How does a small helical protein grip a surface that mixes greasy side chains with carboxylates? Nonpolar groups favor burial, while charged groups resist losing water unless they find a partner. This site poses that problem on a response regulator receiver domain-containing protein from Chitinophagaceae.

Target sequence: MPVGKRLILLVDDDPDDIELLDEAFSFYQPAPEIITAQSGRQALDMLMNRPADPLPDIIILDYNMPDMTGAEVLGALRNVERFNHTLKVIWSTSNATHYEKICKENGATHFFKKPDKMEELHALAGKLLSL

Starting 79-residue minibinder: MTDEEMKEALYEKMREIMANNGVDKAIELLEKLLKELEEAREKDDTEVVNEMIEIVKRMIGHAKRFKRKMERKEGEEEQ

Structure prediction before any mutation:
């Protein structure tokens, strides 16, 4: 488990969700470096069209985005070998079992419900940094 | 205690507050912590105390944003 700065790509069309999770990470030491995308297409452009950029250690994907679902983003990454060791995490307002199954089939390593309580948000941030 | 050790202790205190309380109680406790730091600044106005004040203010803002988001979500579910 790396002790130094982690690189996390956070993909979510809701800027409040981005801000809240980014801020939760910032209260851990060392804080990770966060890069963000507000759509699935923006995320894929960042990942696929900039091969010289460092790869994220973790990609966190919202499931419900207007242009592409998180599962569709995962599907686009599934057969690209350089992402085989990147942790792919879905976080979703719904913990419905069929969403989790679909995401795992497309290469997600973890699926989390977006927290309804602040202590759960901070626990999630700590969990993600321990992966 | 070094400046870095003081800030680390502050982060640990804030994480304990956030982990052990609901959002309203956490805000109350963070505001008390802010008041304590402001009183400490009145006695000894140092760079590290000012940094700690800003860190606590940021956590309070974060908690209030979380509370507002959850209140909007709760209102939408009732409709």
């Amino acid at each position: 488990m790396p002790v130094g700065k982690r690189l996390i790509l956070l993909v979510d069309d809701d800027p409040d969700d981005i801000e809240l999770l980014d801020e939760a990470f910032s209260f851990y030491q060392p804080a990770p470096e966060i890069i963000t995308a507000q759509s699935g297409r923006q995320a894929l452009d960042m990942l696929m069209n900039r091969p010289a950029d460092p790869l994220p250690d973790i990609i966190i994907l919202d499931y419900n985005m207007p242009d592409m679902t998180g599962a569709e983003v995962l599907g686009a990454l599934r057969n690209v070998e350089r992402f085989n060791h990147t942790l792919k995490v879905i976080w979703s307002t719904s913990n419905a079992t069929h969403y989790e199954k679909i995401c795992k089939e497309n290469g997600a390593t973890h699926f989390f419900k977006k927290p309804d309580k602040m202590e759960e948000l901070h626990a999630l941030a700590g969990k993600l940094l321990s992966l | 205690m070094t400046d870095e050790e003081m800030k680390e202790a502050l982060y640990e205190k804030m994480r304990e507050i956030m982990a052990n309380n609901g959002v309203d109680k956490a805000i109350e406790l963070l505001e008390k912590l802010l008041k304590e730091l402001e009183e400490a600044r009145e006695k000894d106005d140092t760079e590290v105390v000012n940094e700690m004040i800003e860190i606590v203010k940021r956590m309070i803002g974060h908690a209030k944003r979380f509370k507002r988001k959850m209140e909007r979500k709760e209102g939408e579910e009732e409709q």

Every structure and outcome here is a prediction, with no measured affinity behind it. Substitutions are always in the binder, and the residues they touch belong to the target. Each candidate is built on the running best and compared with it.

What do R15W, A19K and F66L do together? On helix 1, Arg15 hydrogen-bonds to the target's Phe27 backbone and Ala19 grazes Glu119; on helix 3, Phe66 lies against Leu20, Leu121 and the Asp116–Met118 stretch. The candidate ranks far worse. Trp15 meets Phe27 and His122 without the hydrogen bond, and Leu66 loses Asp116 and Leu121. Either loss could matter.

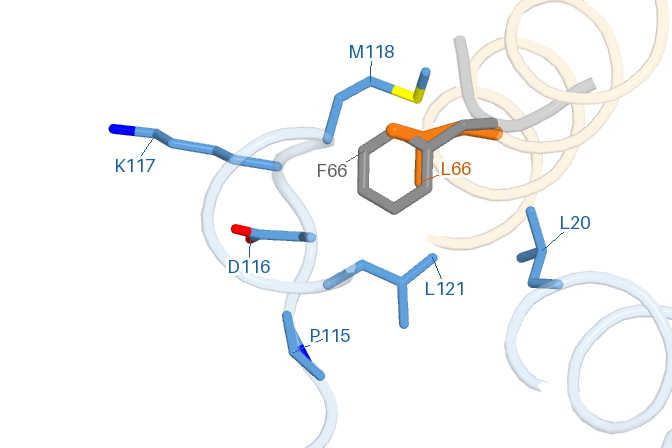
F66L near target Leu20, Met118 and Leu121, with the old side chain gray, the new one orange and target residues blue. The close-ups each come from a single predicted structure, whose polar contacts are dashed; a bond that most other predictions lack is treated as absent in the text.

How do M14V, R68E and M70E fare? Met14 touches target Phe27, Met70 touches Asp116, and Arg68 has no steady partner. Computed binding goes up, making this the running best. Val14 and Glu68 make no lasting contact, and Glu70 only skims Asp116, Lys117 and Met118, so the contacts leave the gain unexplained.

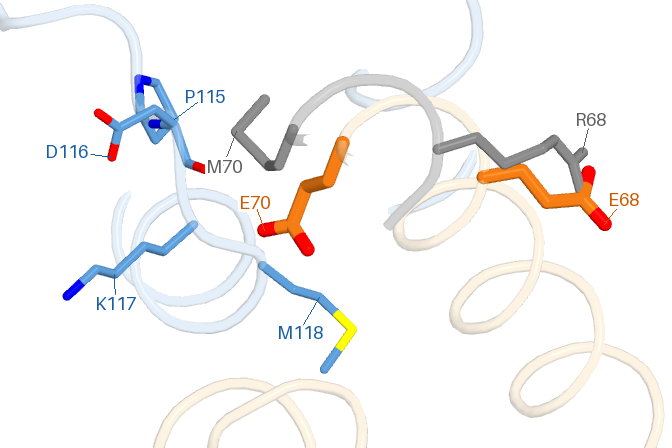
M70E and R68E, with target Asp116, Lys117 and Met118.

What about R15G, H62F and F66Y? Arg15 and Phe66 sit as before, while His62, on helix 3, hydrogen-bonds to target Glu23 and His122. The set is predicted to destabilize the complex greatly. Tyr66 adds hydrogen bonds to the Pro115 and Lys117 backbone, and Phe62 finds more nonpolar neighbors, but the hydrogen bonds from positions 15 and 62 vanish. Those may outweigh the additions.

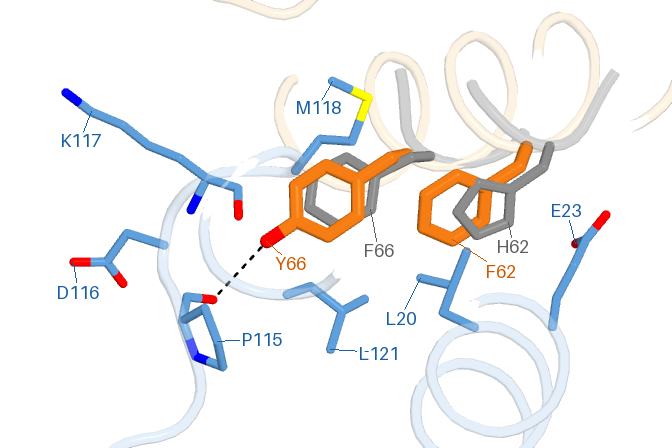
F66Y and H62F beside target Leu20, Glu23, Pro115 and Lys117.

What follows from M18N, R58I and H62M? Met18 rests on target Met118 and His122, Arg58 hydrogen-bonds to Ser26 and leans on Phe27, and His62 links Glu23 with His122. This is a much poorer predicted binder, with no reliable placement on the target. Removing both nonpolar cover and hydrogen-bonding groups is a plausible cause.

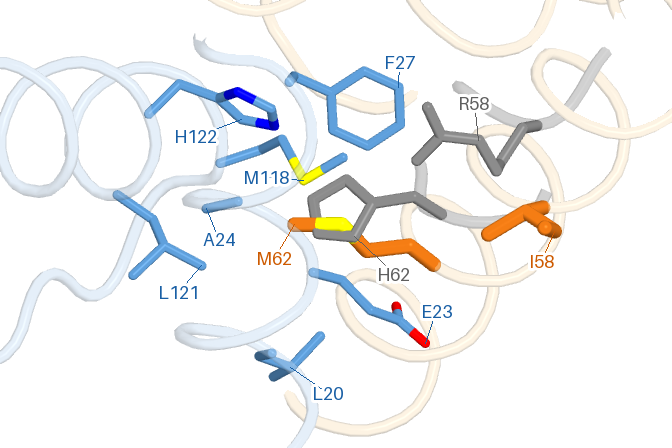
H62M and R58I, with target Glu23, Phe27 and His122.

How does the complex respond to E8M, R65T and K69Q? Glu8 brushes target Gln29; on helix 3, Arg65 forms salt bridges with Glu19 and Glu23, and Lys69 with Asp17. Computed binding falls sharply, and the binder's position becomes uncertain. Losing positive charge opposite this acidic helix may be responsible.

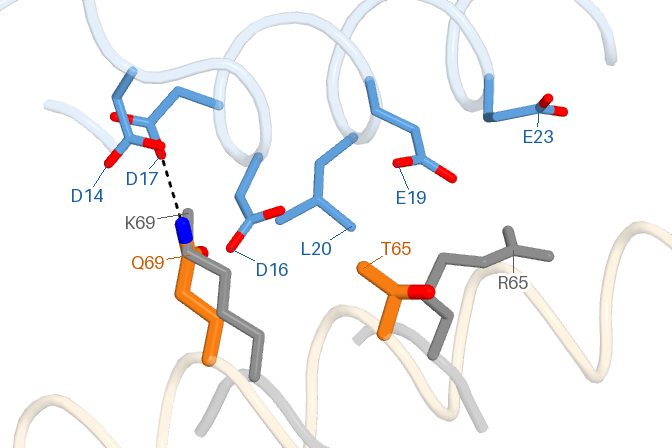
K69Q and R65T facing target Asp17, Glu19 and Glu23.

And F66M with K69E? Phe66 covers the patch around target Leu20 and Met118, and Lys69 pairs with Asp17. The pair is predicted to be tolerated, with no clear gain, and is not kept. Met66 still reaches Leu20, Met118 and Leu121. Glu69 sits near the like-charged Asp16, but a new hydrogen bond from binder Glu70 to the Met118 backbone may compensate.

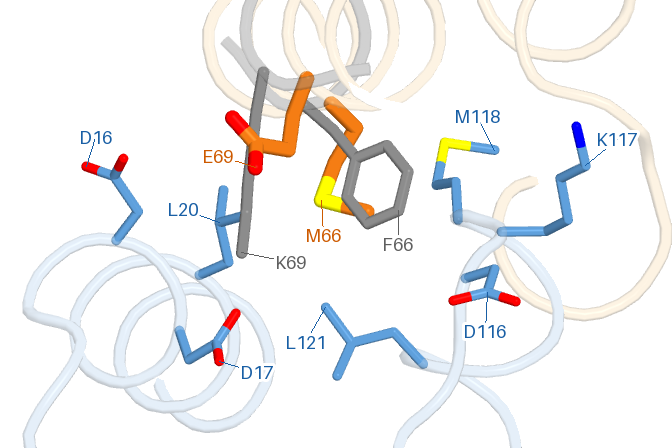
F66M and K69E near target Asp16, Leu20 and Met118.

What if the same positions take F66L and K69T? Again the ring on target Leu20 and the salt bridge to Asp17 are replaced. The candidate ranks worse. Leu66 touches the same residues as Met66 did, while Thr69 hardly reaches Leu20. Shorter, branched side chains may fit less well, though the contacts do not settle this.

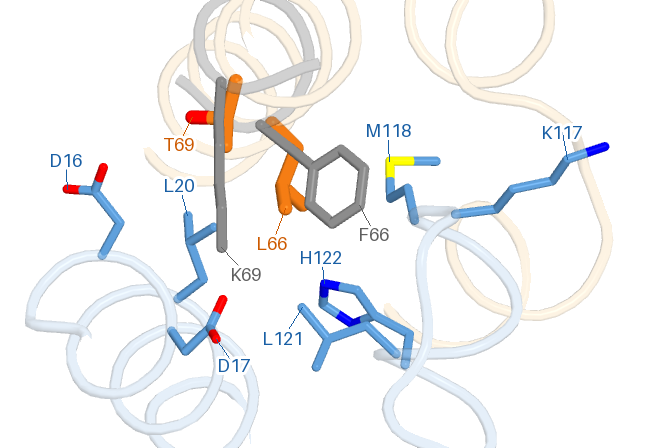
F66L and K69T near target Asp17, Leu20 and Leu121.

What comes of N21I and R65N? Asn21, in a binder loop, skims target Met118 and Glu119, while Arg65 bridges Glu19 and Glu23. Computed binding goes down. Ile21 stays marginal and Asn65 only hydrogen-bonds to Glu19, probably a weak replacement for charge pairing.

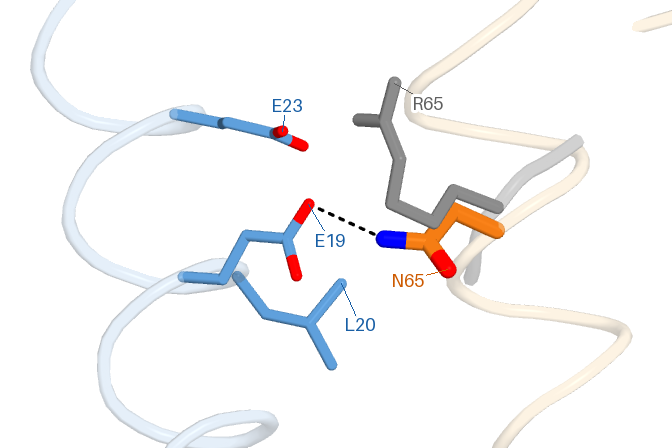
R65N opposite target Glu19 and Glu23.

How do R15L and H62Q compare? Arg15 holds the target's Phe27 backbone, and His62 bonds to Glu23 and His122. The result is a poorer predicted binder. Gln62 keeps the His122 bond and exchanges Glu23 for the Leu20 backbone, while Leu15 moves to Glu119 and His122. Other helix 1 contacts change too, suggesting that the helix shifts without its arginine.

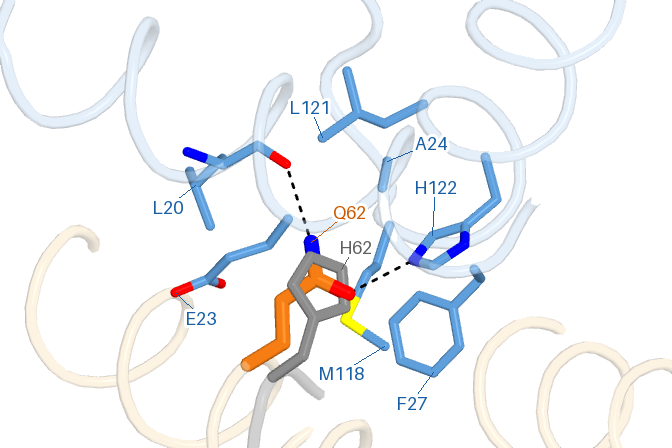
Target Leu20, Glu23 and His122 around H62Q.

What happens with V23A and E70L? Val23, on helix 2, touches target Met118, and Glu70 lies loosely beside Asp116, Lys117 and Met118. The pair is predicted to be very damaging. Ala23 retains Met118, but Leu70 only grazes Asp116, and binder contacts with Gln29, Phe27 and His122 drop away elsewhere. Leucine may be ill suited to this charged rim.

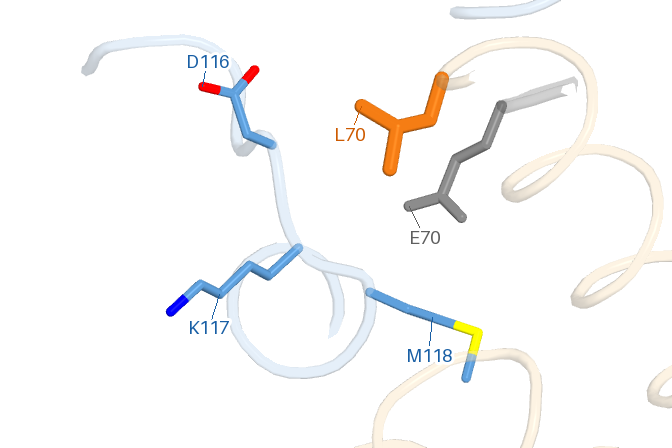
E70L beside target Asp116, Lys117 and Met118.

Where do R65M and R72D lead? Arg65 pairs with target Glu19 and Glu23, and Arg72, further along helix 3, with Asp16. The candidate ranks far worse. Met65 lies against Asp16, Glu19 and Leu20, and Asp72 finds no partner. Binder Arg58 picks up Glu23 as His62 releases it, apparently too little to replace the lost salt bridges.

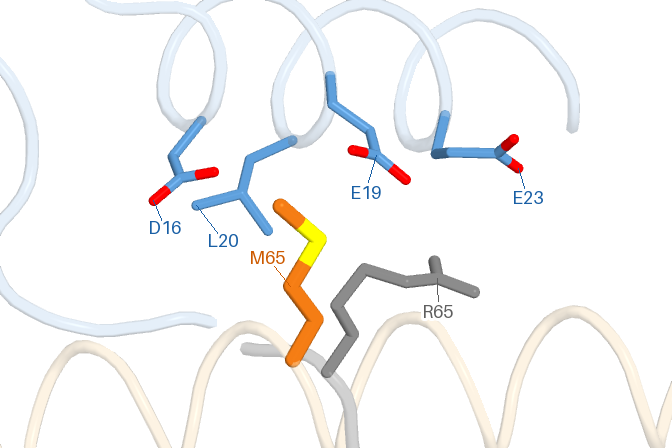
R65M with target Asp16, Glu19 and Glu23.

What about N21G with E70L? Asn21 and Glu70 both lightly touch the target loop region around Met118. Computed binding drops steeply. Gly21 makes no steady contact and Leu70 again just brushes Asp116. The shared leucine is a suspect, though it is never tested alone.

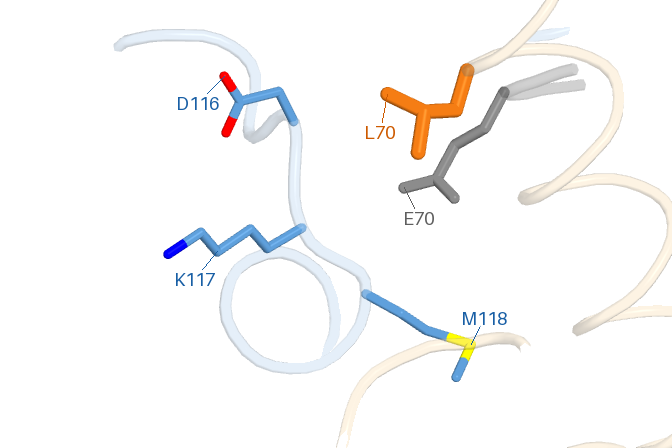
E70L and the target stretch from Asp116 to Met118.

What do M18L and V23L bring? Both original residues touch target Met118, and Met18 also meets His122. The pair is predicted to destabilize the complex strongly. The leucines keep those partners, while binder Arg15 stops packing against Phe27. The contacts explain little; altered shape may disturb the fit.

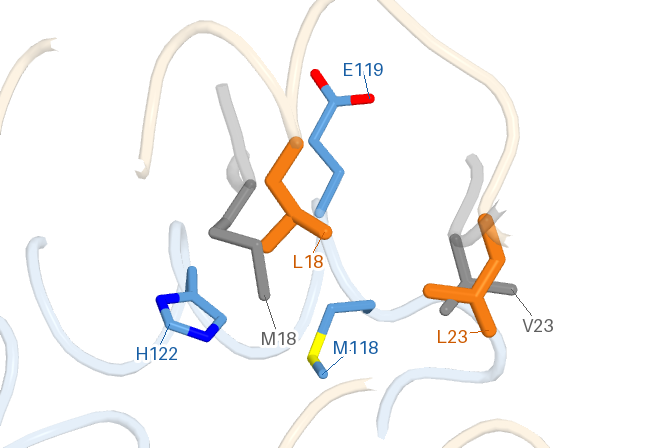
M18L and V23L against target Met118 and His122.

How do G22P and M59A play out? Loop residue Gly22 skims target Met118 and Glu119, and Met59, on helix 3, touches Phe27 and His122. The pair is predicted to be highly advantageous and becomes the running best. Ala59 keeps Phe27, binder Val14 and Met18 now reach that ring, and Ala63 meets Met118. Alanine may allow closer seating, and proline may stiffen the loop; their contributions cannot be separated.

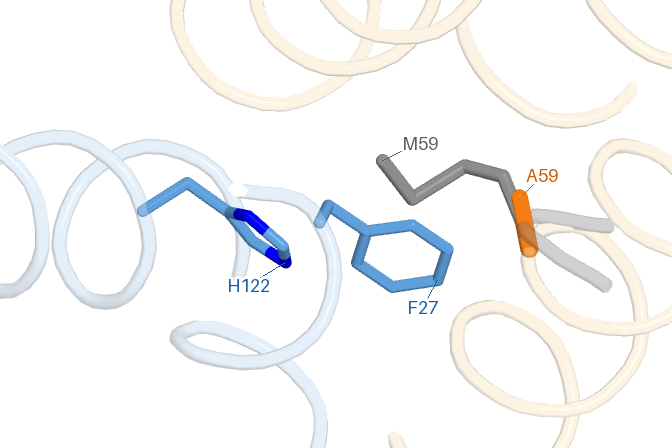
M59A beside target Phe27 and His122.

What is the effect of E8K and I55L? Glu8 now has no steady partner, and Ile55, on helix 3, grazes target Phe27. Computed binding is essentially unchanged, so neither is kept. Lys8 stays unpaired and Leu55 settles against Phe27, suggesting that extra contact there adds little.

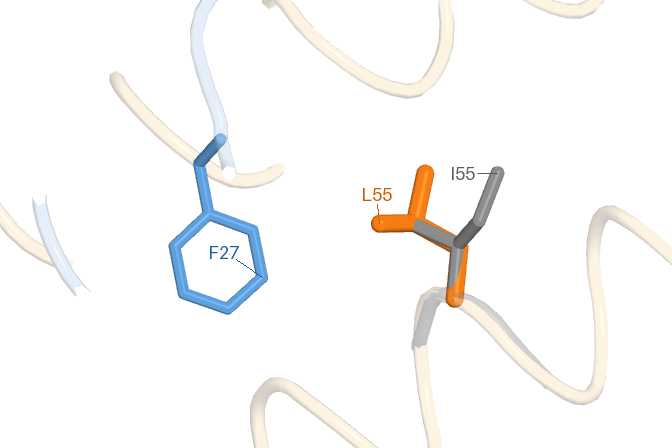
I55L next to target Phe27.

And A19G with P22H? Ala19 now rests on target His122, and Pro22 brushes Glu119. The candidate ranks about level, and the running best stands. Both new residues make only glancing contact, and binder His62 loses its packing on His122. These peripheral positions seem to allow some variation.

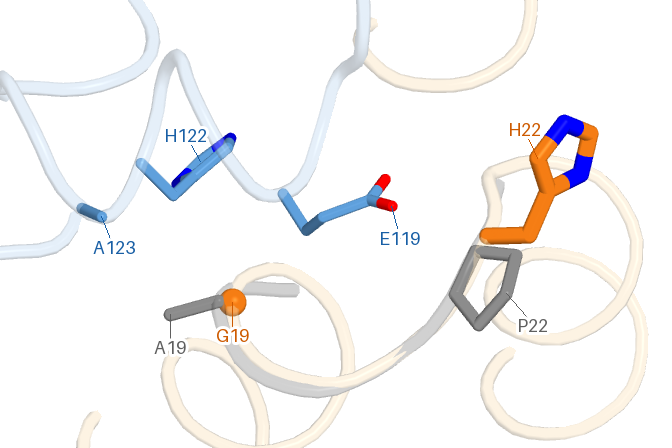
A19G and P22H near target Glu119 and His122.

What do N21K, A59I and R65T produce? Asn21 grazes target Glu119, Ala59 touches Phe27, and Arg65 pairs with Glu19 and Glu23. This is a far poorer predicted binder, with no dependable bound arrangement. Lost salt bridges or crowding at Phe27 could each be responsible.

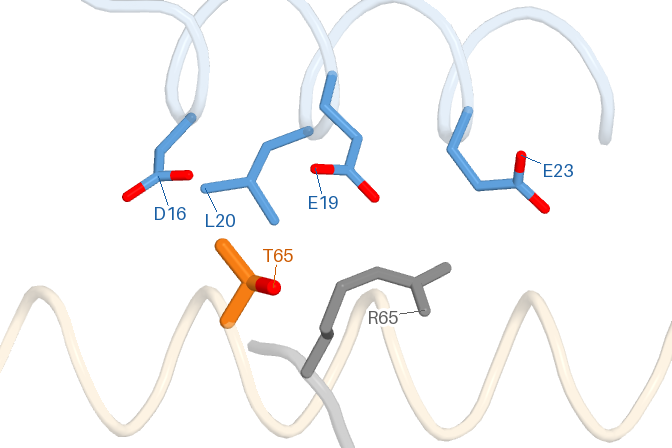
R65T across from target Glu19 and Glu23.

How do R15Q, A19E and A26L fare? Arg15 bonds to the target's Phe27 backbone, Ala19 touches His122, and Ala26, on helix 2, just reaches Met118. Computed binding goes far down. Glu19 of the binder hydrogen-bonds to Tyr28 and Leu26 meets Met118, but Gln15 lacks the backbone bond. That loss, or the added bulk, may be the cost.

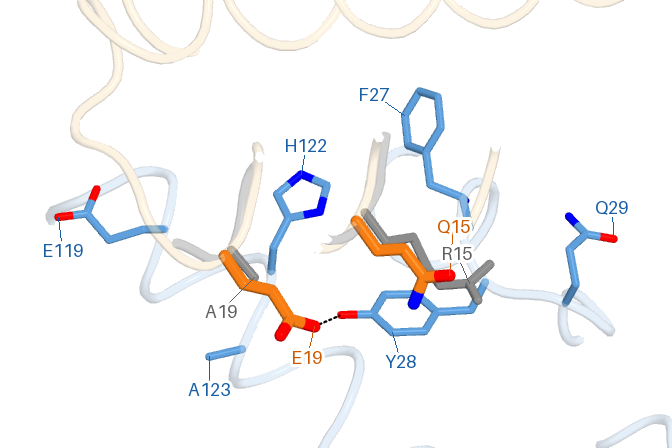
R15Q and A19E with target Phe27, Tyr28 and His122.

What results from Y11L and A59N? Tyr11, on helix 1, lies against target Phe27 and Gln29, and Ala59 also touches Phe27. The candidate ranks much worse and cannot be placed with confidence. Removing an aromatic neighbor while adding a polar amide probably spoils the packing around Phe27.

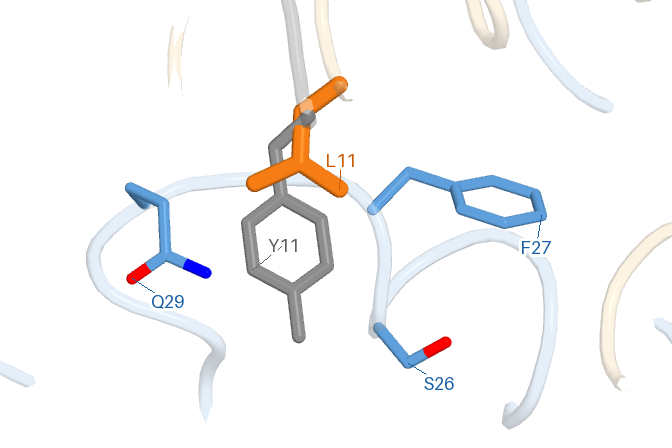
Y11L beside target Phe27 and Gln29.

The overall best carries M14V, G22P, M59A, R68E and M70E. It ranks far better than the start, and its interface is predicted with confidence.

Final sequence: MTDEEMKEALYEKVREIMANNPVDKAIELLEKLLKELEEAREKDDTEVVNEMIEIVKRAIGHAKRFKEKEERKEGEEEQ

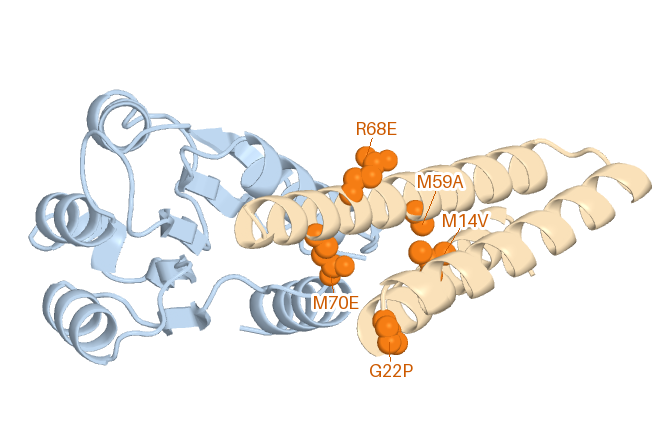
The final complex, with the target pale blue, the binder pale orange and side chains that differ from the start as orange spheres.

What does this target want? Since substitutions come in groups, individual preferences remain inferences. The predictions favor surrounding target Phe27 with binder Tyr11, Val14, Met18 and a small Ala59, while Arg15 bonds to its backbone and Arg58 to neighboring Ser26. They favor Met18 and Val23 against Met118, and phenylalanine, or perhaps methionine, at position 66 over Leu20, Met118 and Leu121.

On the polar side, they favor His62 between target Glu23 and His122, Arg65 opposite Glu19 and Glu23, and Arg72 opposite Asp16; the charge on Lys69 appears more negotiable. They argue against replacing Arg15, His62 or Arg65, against leucine at positions 66 and 70, and against enlarging Ala59. Extra contacts offer little predicted benefit when they come at the expense of these pairings.